Q: The target is an XRE family transcriptional regulator from Pseudomonadota.

Target sequence: MKSKPNYHDIFCQRLKQARLAKGLSQKQLGIEAGIDEFVASPRINRYERGVHEANTETIQLLADALGVPLAYFYTADNELAELILAFQALSSEDKPEVLALVKSRAERPRQA

Starting minibinder: SLEERKERFRAALSARLHRAEEAEREENAAQGWDQKESDKDFEEAFKAMDEAIDEKFEELAKQ

How does this binder sit on the target?

A: It uses two helices and their connecting loop. The binder's Ala45, Met49 and Ala52 gather around target Phe38, and its Phe42 meets target Val39. Binder Glu24 pairs with target Arg43 and Arg46, binder Asp41 with target Arg46, and binder Arg16 with target Asp36. In the loop, Trp33 rests against target His52 and Glu53. These structures, and every gain, loss or neutral effect that follows, are computed estimates rather than measurements.

Q: What does W33Q do in that loop?

A: Predicted binding is improved, and this design becomes the parent sequence. Gln33 keeps tryptophan's contacts with target His52 and Glu53 and adds a hydrogen bond to the Glu53 backbone, which probably helps anchor the loop. Elsewhere, binder Leu17 reaches target Phe38, and binder Glu27 engages target Arg43 and the Asn55 backbone.

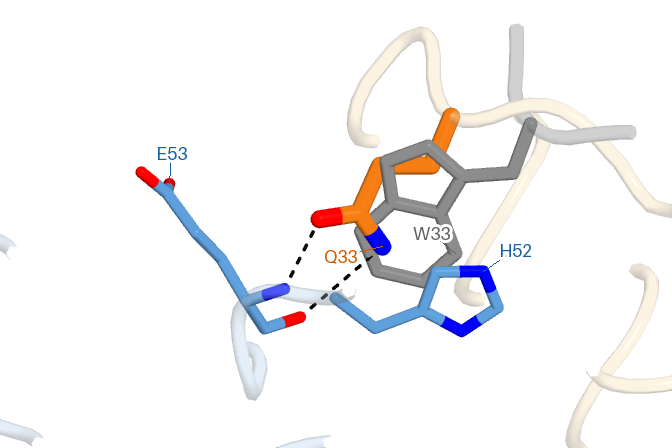
W33Q is shown with the old side chain in gray, the new one in orange, and target His52 and Glu53 in blue. Throughout, dashed lines are the polar contacts of just the one model drawn; the text follows the consensus of the predictions, so the two can differ.

Q: How about L13K/E24R/Q33G?

A: It is predicted to bind far worse, and no reliable pose emerges. In the parent, Leu13 touches target Phe38, Glu24 pairs with target Arg46, and Gln33 bonds to the target backbone. Putting arginine near Arg46 could cause repulsion, but any of these mutations might contribute.

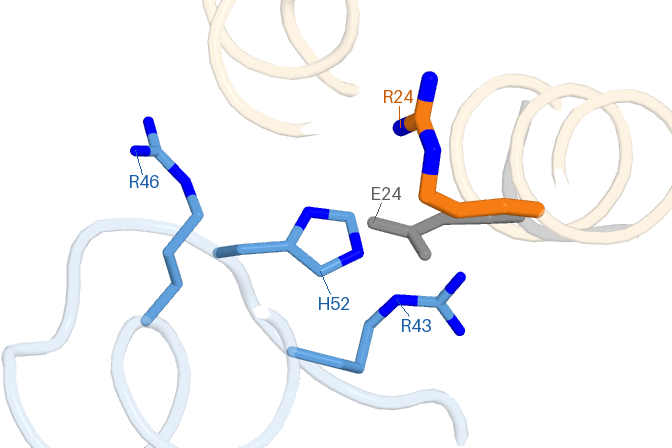
E24R is shown with target Arg43, Arg46 and His52.

Q: And L13S/E24N/A61E?

A: Predicted affinity falls. Ser13 gives up leucine's contact with target Phe38, while Asn24 loses the salt bridge to target Arg46 and only grazes Arg43. Binder position 61 makes no lasting contact before or after, so the other two mutations are the likelier causes.

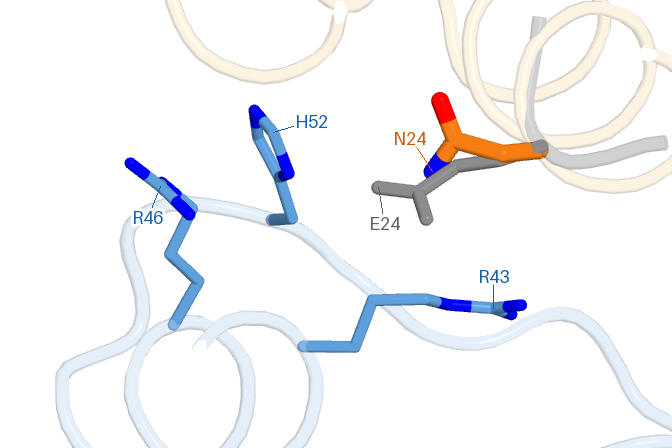
E24N appears beside target Arg43, Arg46 and His52.

Q: What happens with R16H/Q31S/E37I?

A: The combination is predicted to be very damaging, leaving the binder's placement uncertain. In the parent, Arg16 pairs with the target's Asp36 and Glu37, Gln31 lies against target Asn55, and the binder's own Glu37 pairs with target Arg49. With all of these changed together, the blame cannot be assigned.

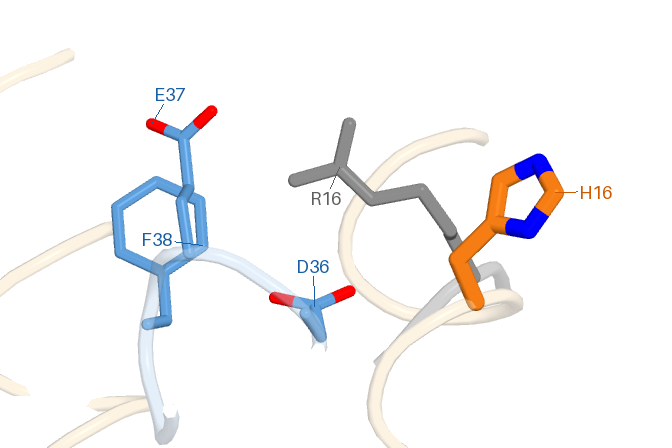
R16H is overlaid on the parent's pose near target Asp36, Glu37 and Phe38.

Q: What about E37N alone?

A: Predicted binding is reduced. Binder Asn37 still leans on target Arg46, but the shorter, neutral side chain cannot keep the salt bridge to target Arg49. That suggests an acid is useful here.

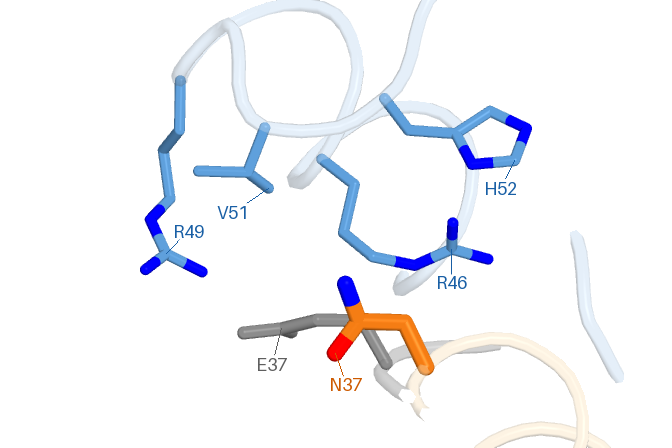
E37N is shown among target Arg46, Arg49, Val51 and His52.

Q: How does R16N fare?

A: This design is predicted to bind better and becomes the parent sequence. Asn16 only brushes target Asp36, giving up arginine's salt bridges to target Asp36 and Glu37, while binder Gln31 gains a hydrogen bond to the target's Glu53 backbone. The local contacts do not explain the gain, though exposed salt bridges often contribute little because water competes for the charges.

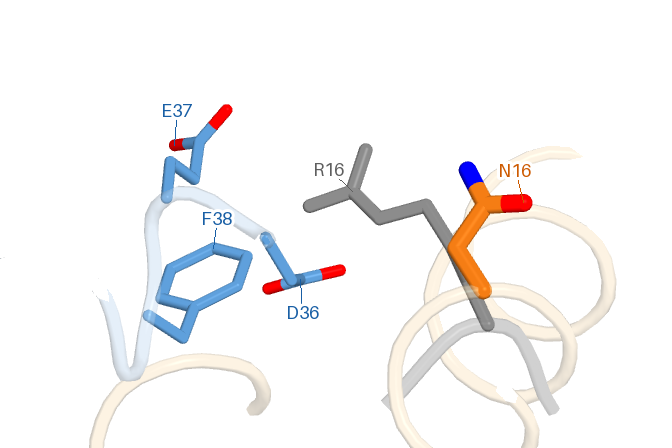
R16N appears with target Asp36, Glu37 and Phe38.

Q: What is the effect of L13V?

A: Predicted affinity falls sharply. Valine touches target Phe38 just as leucine does, so no lost contact accounts for the drop. Perhaps the shorter, beta-branched side chain fits the ring less well or weakens the helix.

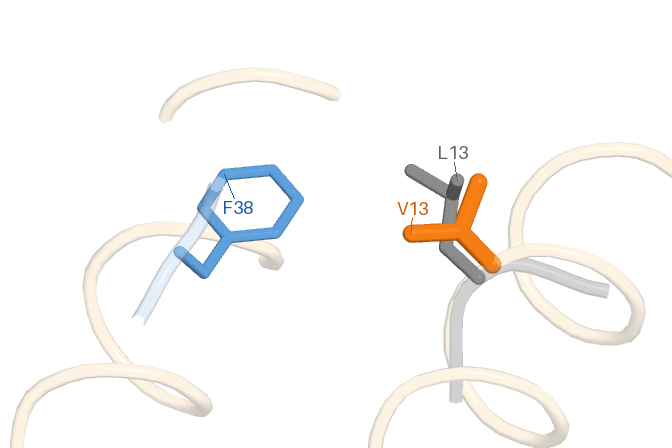
L13V is shown beside target Phe38.

Q: And A48M, on the second helix?

A: It is predicted to bind worse. Methionine, like alanine, only skims target Phe38. Farther away, binder Gln31 and Asp34 lose their hydrogen bonds to target Glu53 and His52, and binder Glu37 loses its salt bridge to target Arg49. The added bulk may shift the binder without improving its packing.

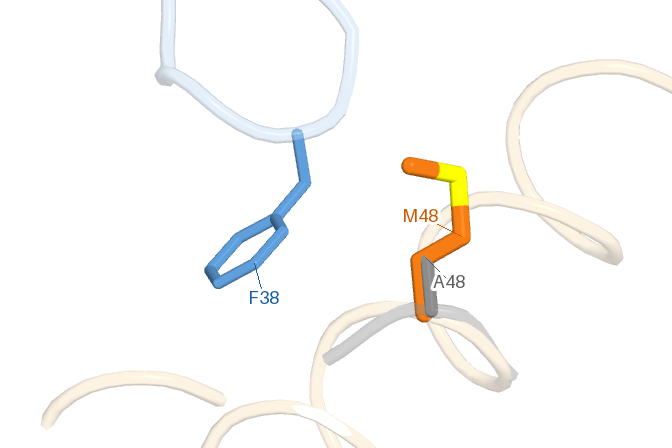
A48M appears next to target Phe38.

Q: Back in the loop, what does Q33L do?

A: Predicted binding is greatly reduced. Leu33 still meets target His52, but loses both the packing and the backbone hydrogen bond with target Glu53. Binder Asp34 also loses its bond to His52. Since neither leucine nor tryptophan makes the Glu53 bond, glutamine's amide looks like the valuable feature.

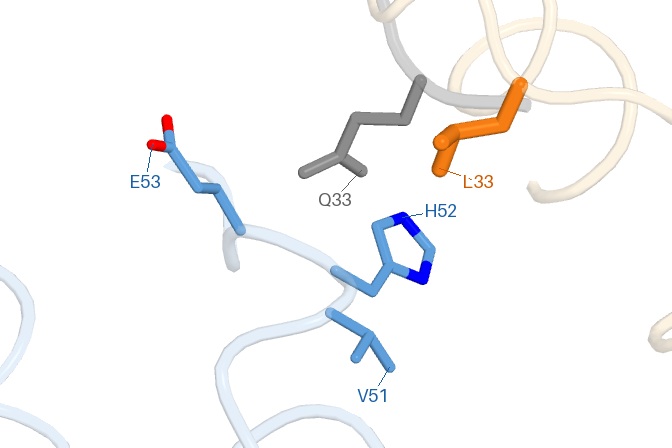
Q33L is shown with target Val51, His52 and Glu53.

Q: What comes of A30E/S38A/A45G?

A: The set is predicted to be advantageous, and all three mutations enter the parent sequence. Glu30 hydrogen-bonds to target Asn55, where alanine has no stable contact. Binder Ala38, like serine, only grazes target Arg46 and His52. Gly45 trades packing against target Phe38 for light contact with Phe38 and Val39. The new hydrogen bond is a plausible contributor, but this design does not isolate it.

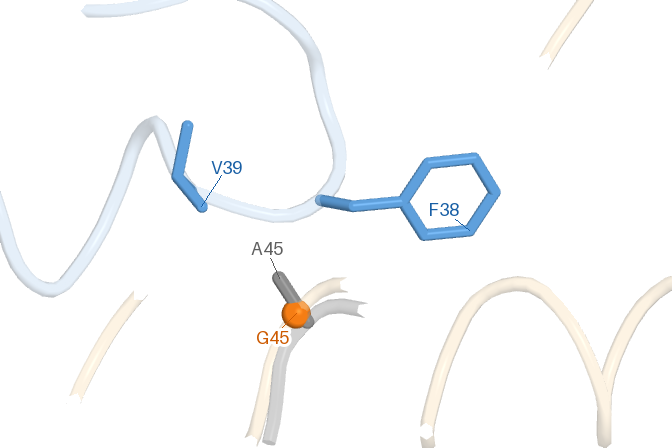
A45G appears alongside target Phe38 and Val39.

Q: How does E27N compare with that parent?

A: It is predicted to bind much worse. Binder Glu27 is a hub: it pairs with target Arg43, hydrogen-bonds to Tyr47, Thr58 and the Asn55 backbone, and nestles against Ala54 and Asn55. Asparagine keeps only a hydrogen bond to Asn55, and binder Glu30 and Gln31 lose contacts too. Glutamate's reach and charge probably both matter.

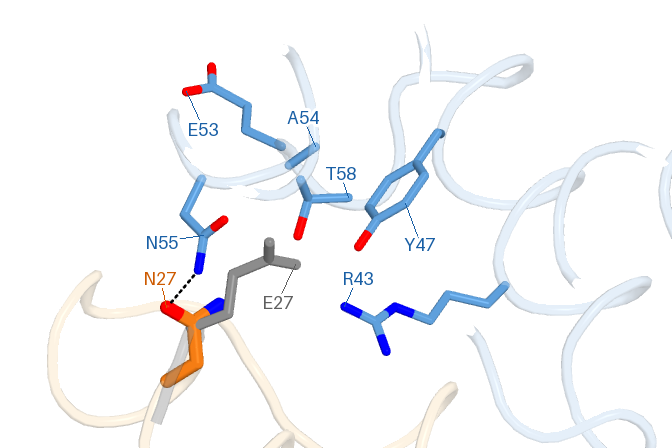
E27N is shown amid target Arg43, Tyr47, Glu53, Ala54, Asn55 and Thr58.

Q: What if G45A puts the alanine back?

A: Predicted binding is essentially unchanged, and the parent keeps Gly45. Alanine restores packing against target Phe38, while binder Leu17 loses touch with target Val39. The earlier gain therefore probably comes from A30E, S38A or both.

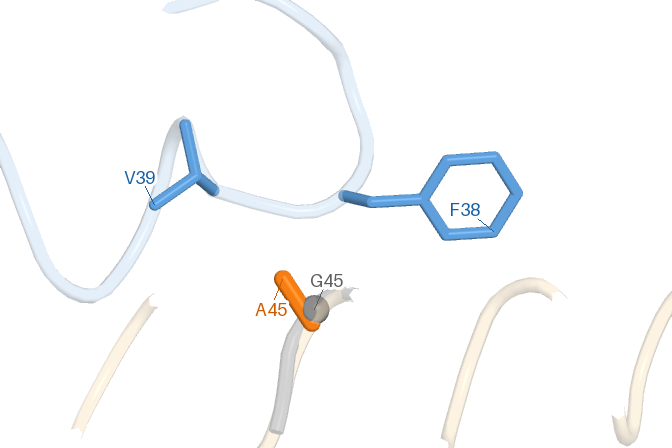
G45A is shown near target Phe38 and Val39.

Q: And N16R/Q33W/A48E?

A: Predicted affinity falls steeply. Arg16 regains its salt bridges to target Asp36 and Glu37, Trp33 lacks the bond to the target's Glu53 backbone, and Glu48 hardly reaches target Phe38. Binder Glu27 also loses its bond to target Tyr47 and its packing with Ala54 and Asn55. Undoing two favorable mutations may explain this, though A48E could add to it.

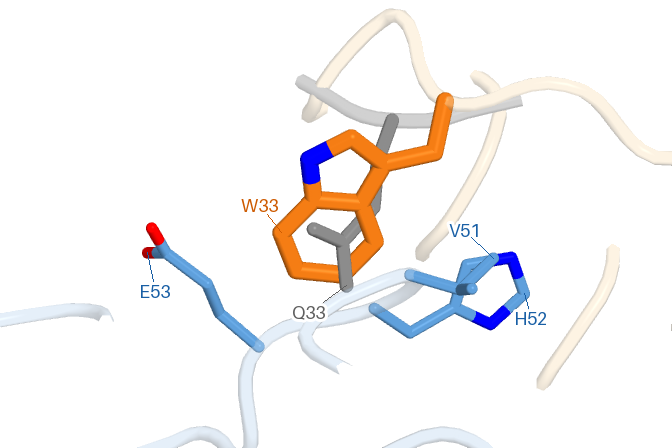
Q33W appears with target Val51, His52 and Glu53.

Q: What does Q31H/D34P/A52T give?

A: This design is predicted to bind worse. His31 keeps the hydrogen bond to the target's Ala54 backbone but shifts its packing from Asn55 to Glu53, and binder Glu30 loses its bond to Asn55. Pro34 preserves the backbone bond to target His52, and binder Thr52 still meets target Phe38. A looser hold on Asn55 may be the cost, but no single mutation can be blamed.

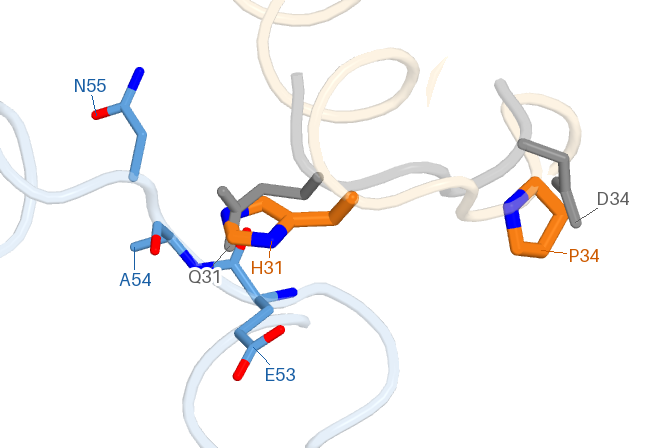
Q31H and D34P are shown with target Glu53, Ala54 and Asn55.

Q: How about D41N?

A: The mutation is predicted to be highly damaging. Asn41 stays against target Pro42 but loses the salt bridge to Arg46. Binder Glu37 also lets go of target Arg49 and Val51, and binder Asp34 loses its bond to target His52. Aspartate and asparagine are nearly the same size, which points to charge as the cause.

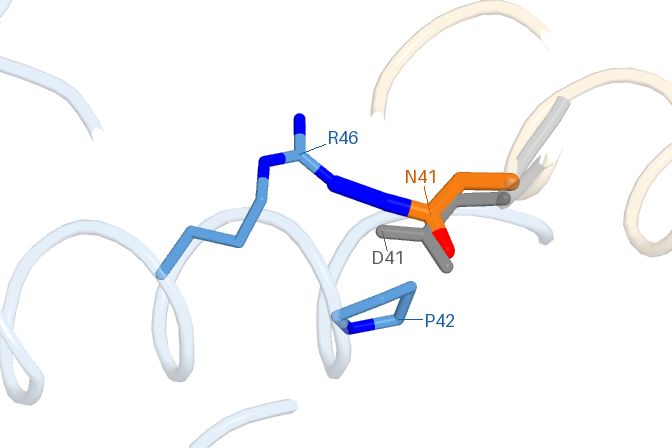
D41N appears beside target Pro42 and Arg46.

Q: What does E24N do by itself?

A: Predicted binding is strongly reduced, with no dependable pose to inspect. The parent's Glu24 lies against target Arg43 and pairs with Arg46, a role that a short, neutral amide presumably cannot fill. This agrees with both earlier designs that replace Glu24.

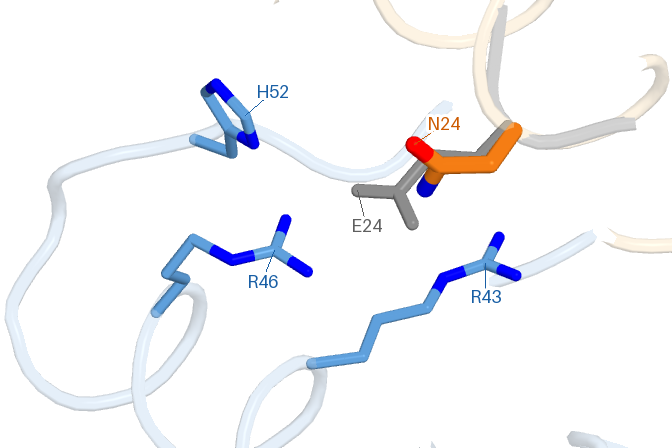
E24N is overlaid on the parent's pose near target Arg43, Arg46 and His52.

Q: And A52F?

A: It is predicted to be tolerated, with no clear gain, so the parent keeps alanine. Either side chain rests against target Phe38, suggesting that there is room for a ring but little benefit from it.

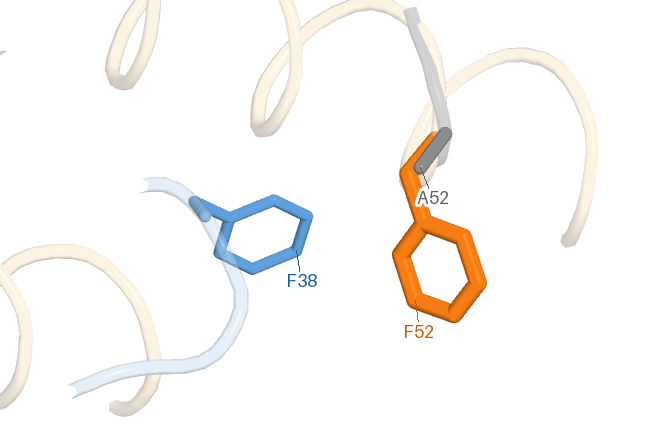
A52F is shown next to target Phe38.

Q: Which design comes out best overall?

A: The one carrying R16N/A30E/W33Q/S38A/A45G. It is predicted to bind far better than the starting design, with a confidently modelled interface.

Its sequence is: SLEERKERFRAALSANLHRAEEAEREENAEQGQDQKEADKDFEEGFKAMDEAIDEKFEELAKQ

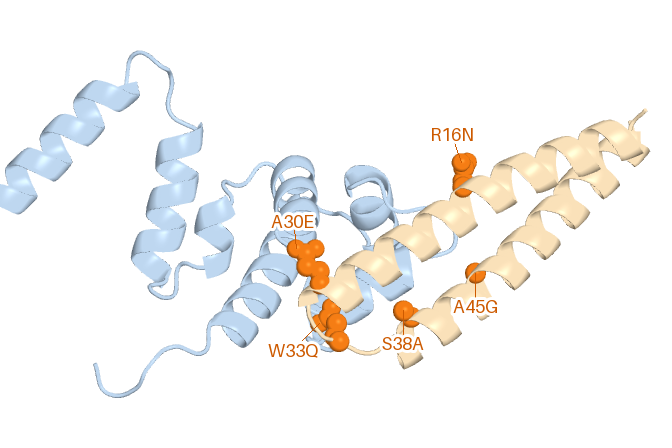
The final complex is shown with the target in pale blue, the binder in pale orange, and side chains that differ from the start as orange spheres.

Q: So what does this target want from a binder?

A: The predictions favor acids facing the target's arginines: binder Glu24 and Asp41 at Arg46, Glu27 at Arg43 and its polar neighbors, and Glu37 at Arg49. Asparagine at any of these positions lowers predicted affinity, most severely at 24, 27 and 41.

Along the target loop from His52 to Asn55, they favor hydrogen-bonding partners. Binder Gln33 has the clearest support, and Glu30, Gln31 and the Asp34 backbone also make bonds there.

Around target Phe38 and Val39, they favor a hydrophobic face, formed by binder Leu13, Leu17, Phe42, Met49 and Ala52. There is some freedom here, with glycine or alanine accepted at binder position 45 and alanine or phenylalanine at 52.

They argue against neutralizing those acids, shortening Leu13 to valine, or placing methionine at binder position 48 or leucine or tryptophan at 33. They also prefer asparagine to arginine at 16, so an extra salt bridge is not enough reason to choose a residue.